Interviewer: The target is a bacterial HicB-like antitoxin of toxin-antitoxin system domain-containing protein.

Target sequence: MAAKKIATQRYNIIYRPEPEGGFTVLVPSLPGCITWGKTLPEAKKMAIEAIRLYIETLQEAGEAAPQDAEVLASSVDVPVVSNKNNRKPALSHA

Starting nanobody, with residues counted straight along the chain: QVQLQESGGGLVQAGGSLRLSCAASGTTFRIFLMGWYRQAPGKERELVAGIFINGYTVYADSVKSRFTISRDNAKNTVYLQMNSLKPEDTAVYYCAAATERRYEFAYWGQGTQVTVSS

Predicted structure:
Amino acid sequence: MAAKKIATQRYNIIYRPEPEGGFTVLVPSLPGCITWGKTLPEAKKMAIEAIRLYIETLQEAGEAAPQDAEVLASSVDVPVVSNKNNRKPALSHA
Amino acid sequence: QVQLQESGGGLVQAGGSLRLSCAASGTTFRIFLMGWYRQAPGKERELVAGIFINGYTVYADSVKSRFTISRDNAKNTVYLQMNSLKPEDTAVYYCAAATERRYEFAYWGQGTQVTVSS
């Protein structure tokens, strides 16, 4: 029986809350796969559907789909200089 | 309902160029992916090129470096610049689209004939 086999592949996604509401979804391994949803569950659903089409289109073009390796995410705090309002009048010119 | 209208096909000598256009109308949803497919007589339809909403492109190996796909999101229009045309590029070229509402190629144009003579 030659039925089409559906294999599950993992892709990491990043949610970006938008100032006007909703969430943009970015897929780092798939450039151009950018979606949006009003809620996190909706955004995840839209991302799954968009990723599927993206991968299928690459396959039709004869390209291998990028594989998503395990990704570690972190945050860093970066000190930056303040604007001019932190400037002390006399001593800052010395 | 999305409607796609192709234009720009025709007859051209081998080595020549053509530029195809496909305008999408009838929707307020953004077009996630637009693509060109082609079908020669007696052959299966095949993907030629695709372009995603952010401008990322994909090309079939047979047309890489010769064809360039581009899009104007404000007009919902996609273009296919075809250079260095060969007789094997002869086919009916179809525009297809997937919207952000429906992530599948659900909308197709009627096709435009491209004929490349040797």
């Amino acid at each position: 029986m030659a039925a089409k086999k559906i294999a599950t592949q993992r892709y990491n996604i990043i949610y970006r809350p938008e100032p006007e509401g909703g969430f943009t979804v970015l897929v780092p391994s798939l450039p151009g796969c950018i979606t949006w949803g009003k809620t996190l569950p909706e955004a995840k659903k839209m991302a799954i559907e968009a990723i599927r089409l993206y991968i299928e289109t690459l396959q039709e073009a004869g390209e291998a789909a990028p594989q998503d390796a395990e990704v570690l995410a972190s945050s860093v705090d970066v000190p930056v200089v303040s604007n001019k309002n932190n400037r002390k009048p006399a001593l800052s010119h010395a | 309902q999305v409607q796609l209208q192709e234009s720009g096909g025709g007859l051209v000598q081998a080595g020549g160029s053509l530029r195809l256009s496909c305008a999408a109308s009838g929707t307020t949803f953004r077009i996630f992916l637009m693509g060109w497919y082609r079908q020669a007589p007696g052959k299966e339809r095949e993907l030629v090129a695709g372009i995603f909403i952010n401008g990322y492109t994909v090309y079939a190996d047979s047309v890489k470096s010769r064809f360039t796909i581009s899009r104007d999101n404000a007009k919902n229009t996609v273009y296919l610049q075809m250079n260095s045309l060969k007789p094997e590029d002869t086919a009916v070229y179809y525009c297809a689209a997937a919207t952000e509402r429906r992530y599948e190629f659900a909308y197709w144009g009627q096709g435009t004939q491209v004929t490349v003579s040797s």

Every structure and every binding outcome discussed here is computed, not measured. The first candidate is A98->Q. What does A98 do before the swap?

Designer: A98 sits in CDR3 and makes only slight contact with the target's L53. With glutamine there, predicted binding is much weaker, and the template stays as it is. The model gives no reliable placement for Q98, so its contacts can't be read. A likely reason is that a longer, polar side chain suits this spot beside a greasy leucine poorly.

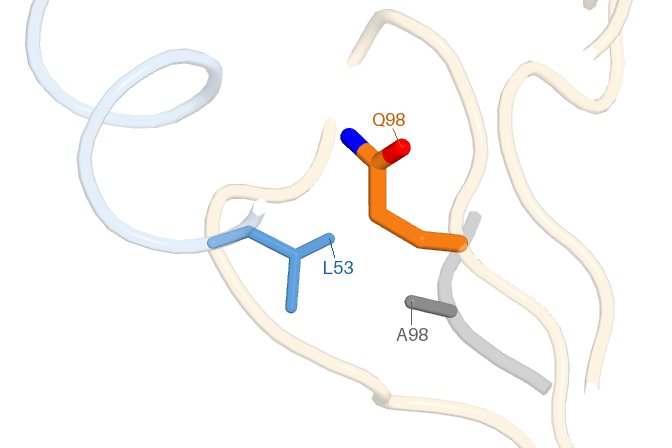
Close-up of A98->Q, with the old side chain in gray, the new one in orange and the target's L53 in blue. Throughout, dashed lines are the polar contacts of just the one model drawn; the text counts only contacts that most of the models share.

Interviewer: Next is F52->Y, in CDR2. What does the phenylalanine touch?

Designer: F52 lies against the target's G32 and Y54. The tyrosine candidate underperforms the template in silico, by a plain margin, so F52 stays. The predicted pose is too uncertain to show what Y52 touches. Tyrosine differs only by a hydroxyl, so the added polarity may be what this site tolerates badly.

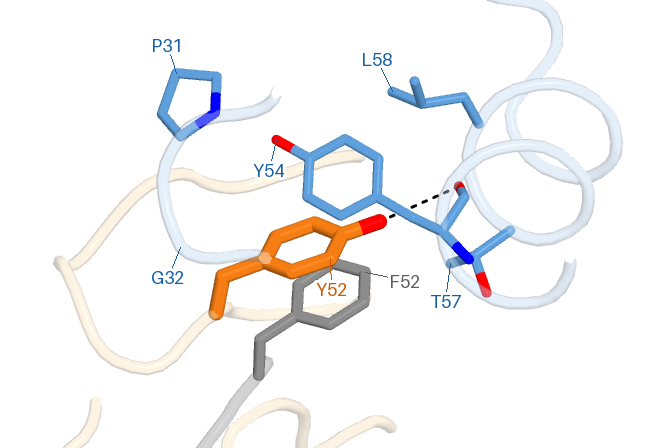
Close-up of F52->Y, with the target's P31, G32, Y54, T57 and L58.

Interviewer: Now a pair in the same loop: N54->G + Y56->N.

Designer: In the template, N54 rests on the target's G32 and I34, while Y56 covers the target's P31 and Y54. Computed binding goes up clearly with the pair, and both swaps are carried forward. G54 now forms a backbone-to-backbone hydrogen bond with the target's G32. N56 still touches P31 and hydrogen-bonds to the target's Y54. Nearby, F32 gains contact with Y54, and F52 with the target's T57. Smaller side chains may let the loop sit closer, but the two swaps can't be credited separately.

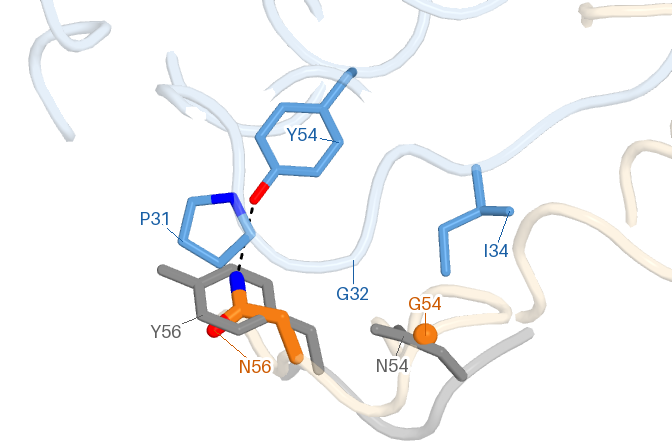
Close-up of N54->G + Y56->N, with the target's P31, G32, I34 and Y54.

Interviewer: The next candidate has three swaps: F32->L + R101->I + F105->A.

Designer: F32, in CDR1, is in contact with the target's C33, A50, L53 and Y54. In CDR3, R101 touches W36 and forms a salt bridge with E42, both on the target, and F105 lightly meets the target's T57. Together the swaps are expected to hurt badly, and none is kept. No trustworthy pose emerges, so the new contacts are unknown. Losing two aromatic rings probably leaves less greasy surface covered, though the trio doesn't show which swap matters most.

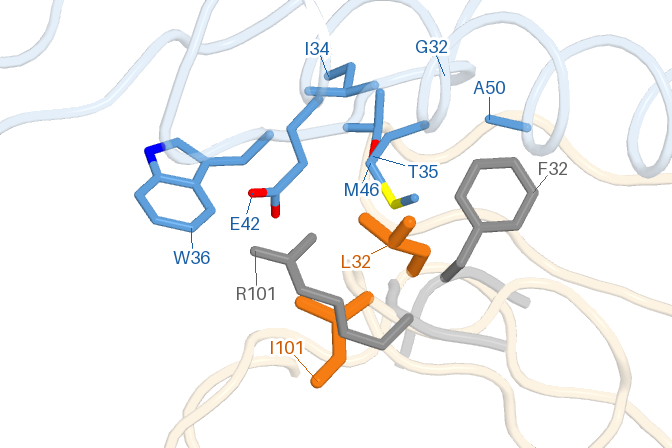
Close-up of F32->L and R101->I, with the target's G32, I34, T35, W36, E42, M46 and A50.

Interviewer: What about F105->W by itself?

Designer: The phenylalanine makes only that light contact with the target's T57. Tryptophan outperforms it in silico by a clear margin, and W105 joins the template. Its contacts are still light, but they now take in the target's L53, T57 and E60. The larger aromatic side chain plausibly reaches more of the helix.

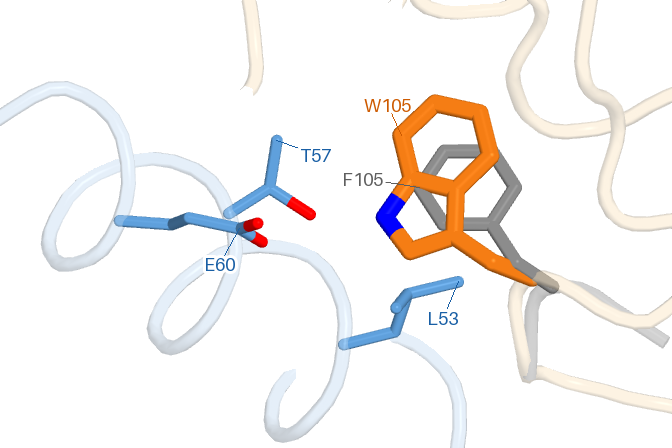
Close-up of F105->W, with the target's L53, T57 and E60.

Interviewer: Then L33->R + G54->P, one swap in CDR1 and one in CDR2.

Designer: L33 nestles against the target's L53 and T57, and G54 holds its backbone hydrogen bond to the target's G32. Predicted binding is far weaker with the pair, so the template keeps L33 and G54. The model finds no dependable pose. Arginine puts a charge where a greasy side chain met L53, which may account for part of the loss. The proline's share can't be separated.

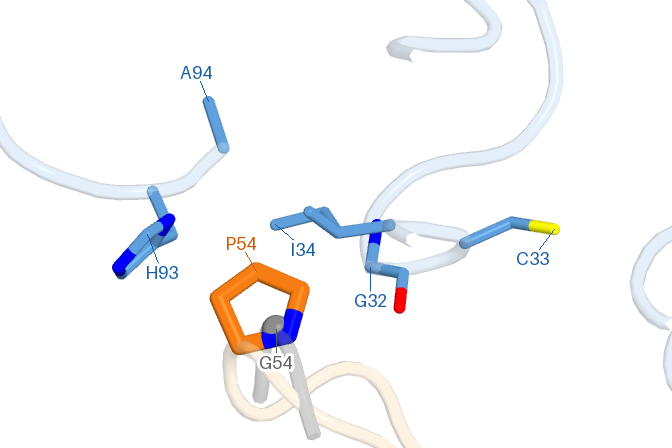
Close-up of G54->P, laid onto the earlier design's pose, with the target's G32, C33, I34, H93 and A94.

Interviewer: The next pair is F52->Y + N56->W.

Designer: F52 now contacts the target's Y54 and T57, while N56 touches P31 and hydrogen-bonds to Y54. Computed binding goes down sharply, and neither swap is adopted. Oddly, Y52 touches G32, Y54 and T57 and even hydrogen-bonds to the backbone of Y54. W56 keeps P31 but loses the bond to Y54, and the binder's V58 loses contact with the target's E63. Those modest losses don't really explain so large a drop.

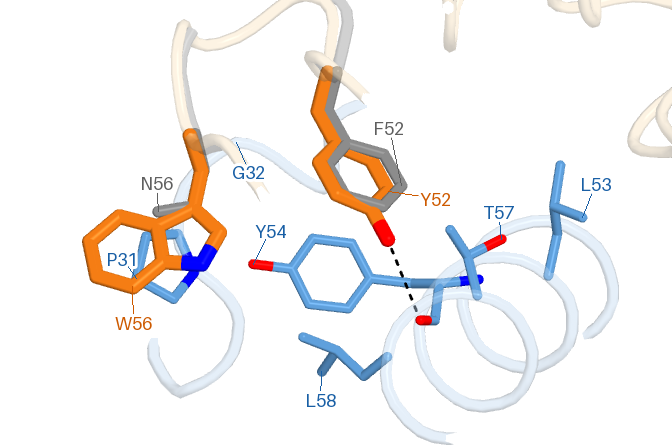
Close-up of F52->Y + N56->W, with the target's P31, G32, L53, Y54, T57 and L58.

Interviewer: Another CDR3 trio: R101->Y + Y103->M + W105->H.

Designer: R101 has its salt bridge with the target's E42, and W105 its light contacts with L53, T57 and E60. Y103 does more: it hydrogen-bonds to the target's T35, touches T35, M46, E49, A50 and L53, and its backbone bonds to the target's R52. The trio is expected to hurt, plainly though not drastically, and the template is unchanged. Y101 only grazes E42 and M46, M103 keeps just E49 and A50, and H105 has no lasting contact. The binder's I53 gains I34, but V58 loses E63 and the binder's E104 comes near E49, a like charge. Methionine, lacking an aromatic ring, probably covers this patch less well, but the swaps aren't isolated.

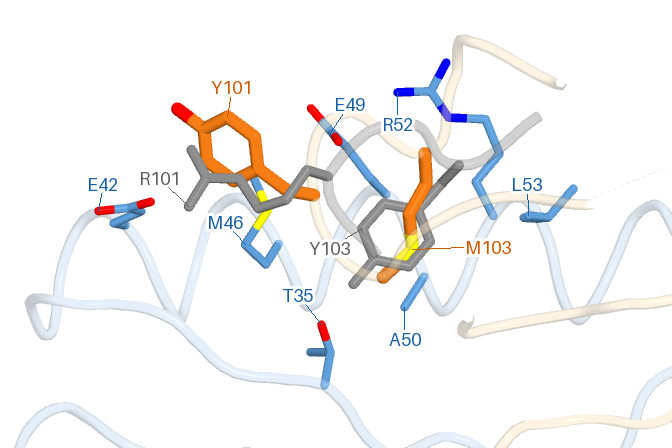
Close-up of R101->Y and Y103->M, with the target's T35, E42, M46, E49, A50, R52 and L53.

Interviewer: Back to CDR1, with F32->H.

Designer: F32 sits against the target's C33, A50 and L53. Histidine underperforms it in silico by a wide margin, so F32 remains. The pose is too unsure to read contacts from. Histidine is aromatic but more polar, which likely suits this greasy pocket poorly.

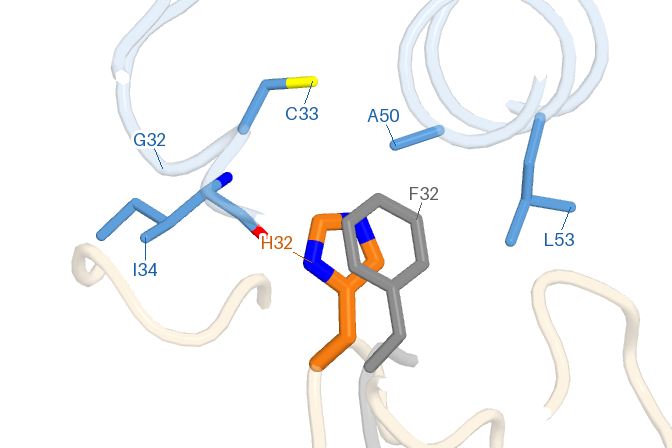
Close-up of F32->H, with the target's G32, C33, I34, A50 and L53.

Interviewer: And I53->F + W105->F?

Designer: The binder's I53, in CDR2, brushes the target's G32 and I34, and W105 lightly touches L53, T57 and E60. Predicted binding is much weaker, and both swaps are dropped. F53 holds no lasting contact, and F105 is back to grazing T57 alone. Undoing W105 accounts for a plain loss by itself, as the earlier swap showed. This drop is larger, so F53 probably does harm too.

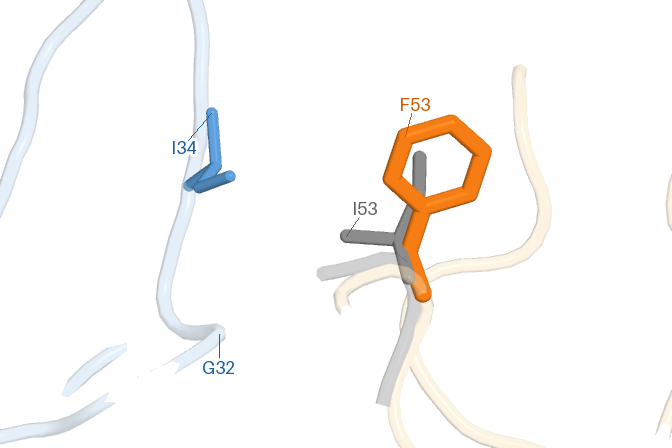
Close-up of I53->F, with the target's G32 and I34.

Interviewer: Next, R101->G + Y103->F + E104->S, all in CDR3.

Designer: R101 pairs with the target's E42. Y103 has its hydrogen bond to T35, its backbone bond to R52 and its broad contact with the helix, while E104 just meets L53. The trio outperforms the template in silico, clearly, and all three swaps are carried forward. G101 touches nothing lasting, F103 still covers M46, E49, A50 and L53, and S104 lightly meets L53. The binder's E100 now contacts T35 and hydrogen-bonds to it. That new bond may offset some of what is lost, but the contacts don't fully explain the gain or assign it to one swap.

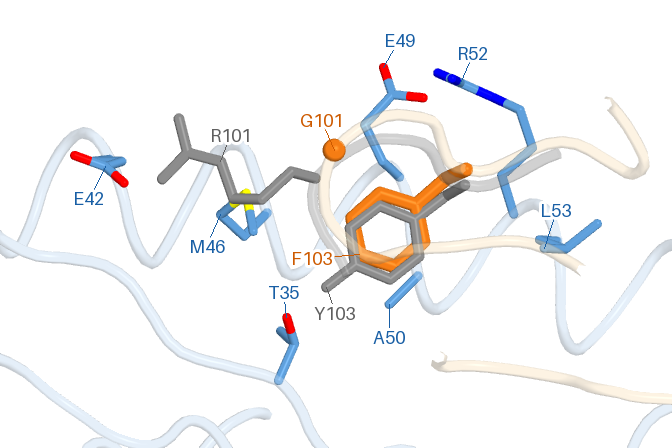
Close-up of R101->G and Y103->F, with the target's T35, E42, M46, E49, A50, R52 and L53.

Interviewer: What happens with F32->Y + S104->E?

Designer: F32 contacts the target's C33, A50 and L53, and S104 has its slight touch on L53. Computed binding stays about level, so the template is kept. Y32 holds all three contacts and adds a hydrogen bond to the backbone of A50, E104 still grazes L53, and F103 loses its contact with L53. The gain and the loss may roughly cancel.

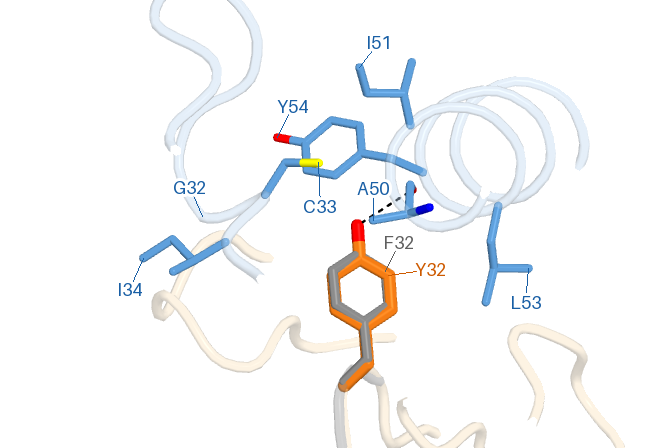
Close-up of F32->Y, from the candidate that also carries S104->E, with the target's G32, C33, I34, A50, I51, L53 and Y54.

Interviewer: And F32->Y alone?

Designer: The starting contacts are the same: C33, A50 and L53 on the target. Again there is no real change in predicted binding, and F32 stays. Y32 makes the same bond to A50's backbone, and F103 again loses L53. Tyrosine keeps the aromatic ring, which is probably why it is tolerated.

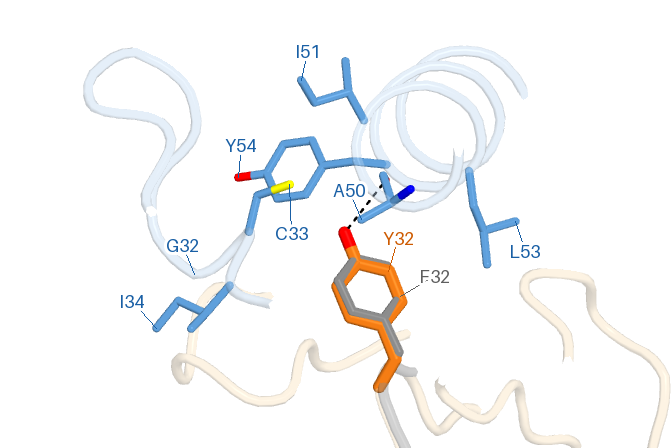
Close-up of F32->Y alone, with the target's G32, C33, I34, A50, I51, L53 and Y54.

Interviewer: Now A98->I + W105->L.

Designer: A98 just meets the target's L53, and W105 has its light contacts with L53, T57 and E60. The pair is expected to hurt severely, and the template keeps both residues. No reliable pose comes out. Isoleucine is greasy, so polarity can't be the whole story at 98; limited room there is a plausible factor, though the loss of tryptophan is mixed in.

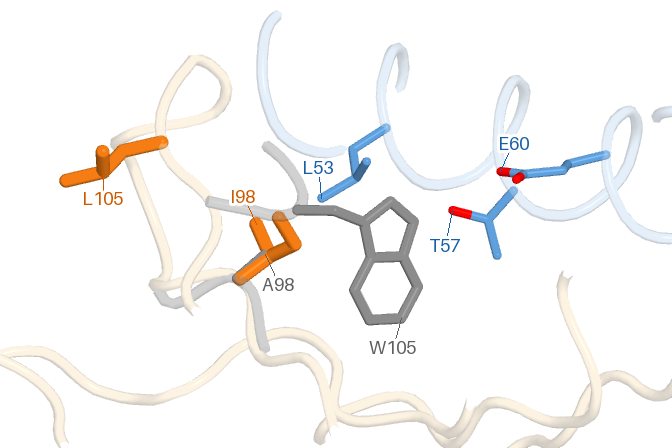
Close-up of A98->I + W105->L, laid onto the earlier design's pose, with the target's L53, T57 and E60.

Interviewer: What of S104->E on its own?

Designer: S104 only skims the target's L53. Predicted binding is essentially unchanged, and S104 stays. E104 makes the same faint contact, which fits a side chain that matters little here. It also suggests that E104->S was not the main source of the earlier trio's gain.

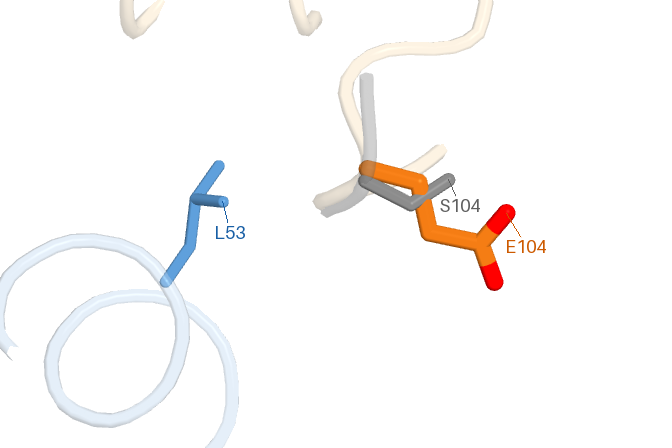
Close-up of S104->E, with the target's L53.

Interviewer: F52->Y, this time on the current template?

Designer: F52 contacts the target's Y54 and T57. Tyrosine makes computed binding go down by a large margin, so the phenylalanine stays. The whole predicted pose shifts, and Y52 ends up against I34, T35 and W36. The extra hydroxyl may disfavor the original placement, though the contacts alone don't prove it.

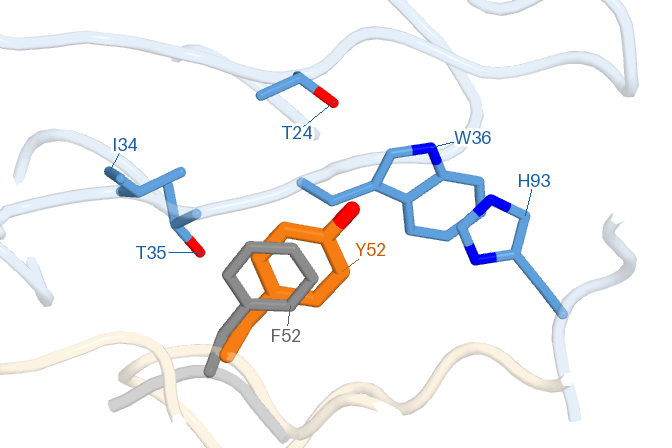
Close-up of F52->Y, with the old binder laid onto the new pose and the target's T24, I34, T35, W36 and H93.

Interviewer: And T57->A, in the binder's CDR2?

Designer: The binder's T57 has no lasting contact with the target. The candidate is level with the template in silico, and the swap isn't taken up. A57 touches nothing either, though the neighboring V58 gains the target's A61. A position facing away from the target would be expected to behave this way.

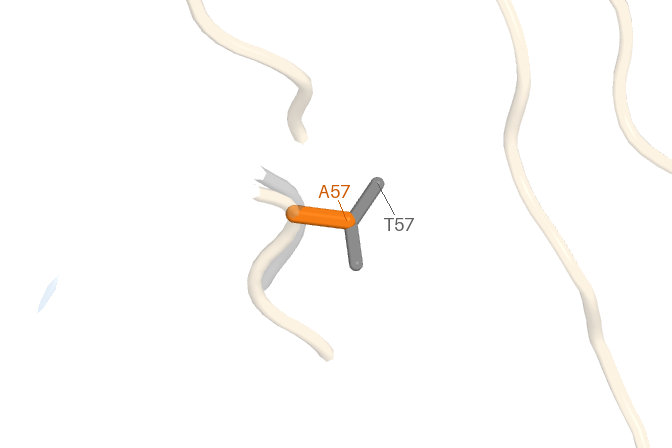
Close-up of T57->A, where no target residue is close enough to be drawn.

Interviewer: Which design stands at the end?

Designer: The template carrying N54->G, Y56->N, R101->G, Y103->F, E104->S and F105->W. Its predicted binding is far stronger than the starting design's.

Final design: QVQLQESGGGLVQAGGSLRLSCAASGTTFRIFLMGWYRQAPGKERELVAGIFIGGNTVYADSVKSRFTISRDNAKNTVYLQMNSLKPEDTAVYYCAAATEGRFSWAYWGQGTQVTVSS

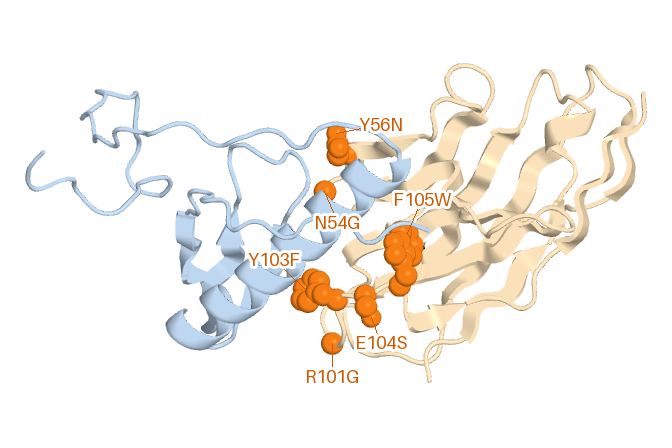
The whole final complex, target in pale blue and binder in pale orange, with the side chains that differ from the start as orange spheres.

Interviewer: So what does this target want from a binder?

Designer: The predictions favor a greasy, aromatic face against the target's helix around A50, L53, Y54 and T57. At 32, use phenylalanine or tyrosine; histidine is heavily penalized. At 52, keep phenylalanine, since tyrosine loses in every setting tried. At 103, an aromatic ring looks best, with phenylalanine part of a winning trio and methionine part of a losing one. At 105, tryptophan beats phenylalanine.

Beside the target's P31 and G32, glycine at 54 and asparagine at 56 are favored as a pair, through hydrogen bonds to G32 and Y54. Keep 98 small: glutamine fails there alone, and isoleucine fails alongside another swap. Leucine at 33 and isoleucine at 53 look worth keeping, though their replacements were only tried in pairs. The salt bridge from R101 seems dispensable, since glycine there belongs to a winning trio.

Positions 104 and 57 are forgiving, so they offer little to gain from the swaps tried. At the rim, Y37 hydrogen-bonds to the target's E60 and K64 forms a salt bridge with E63. Neither was varied, so keeping them is sensible but untested. Above all, avoid putting polar or charged groups into the greasy contacts, and don't judge a swap by its contact list alone: F52->Y with N56->W keeps most of its contacts and still falls far behind.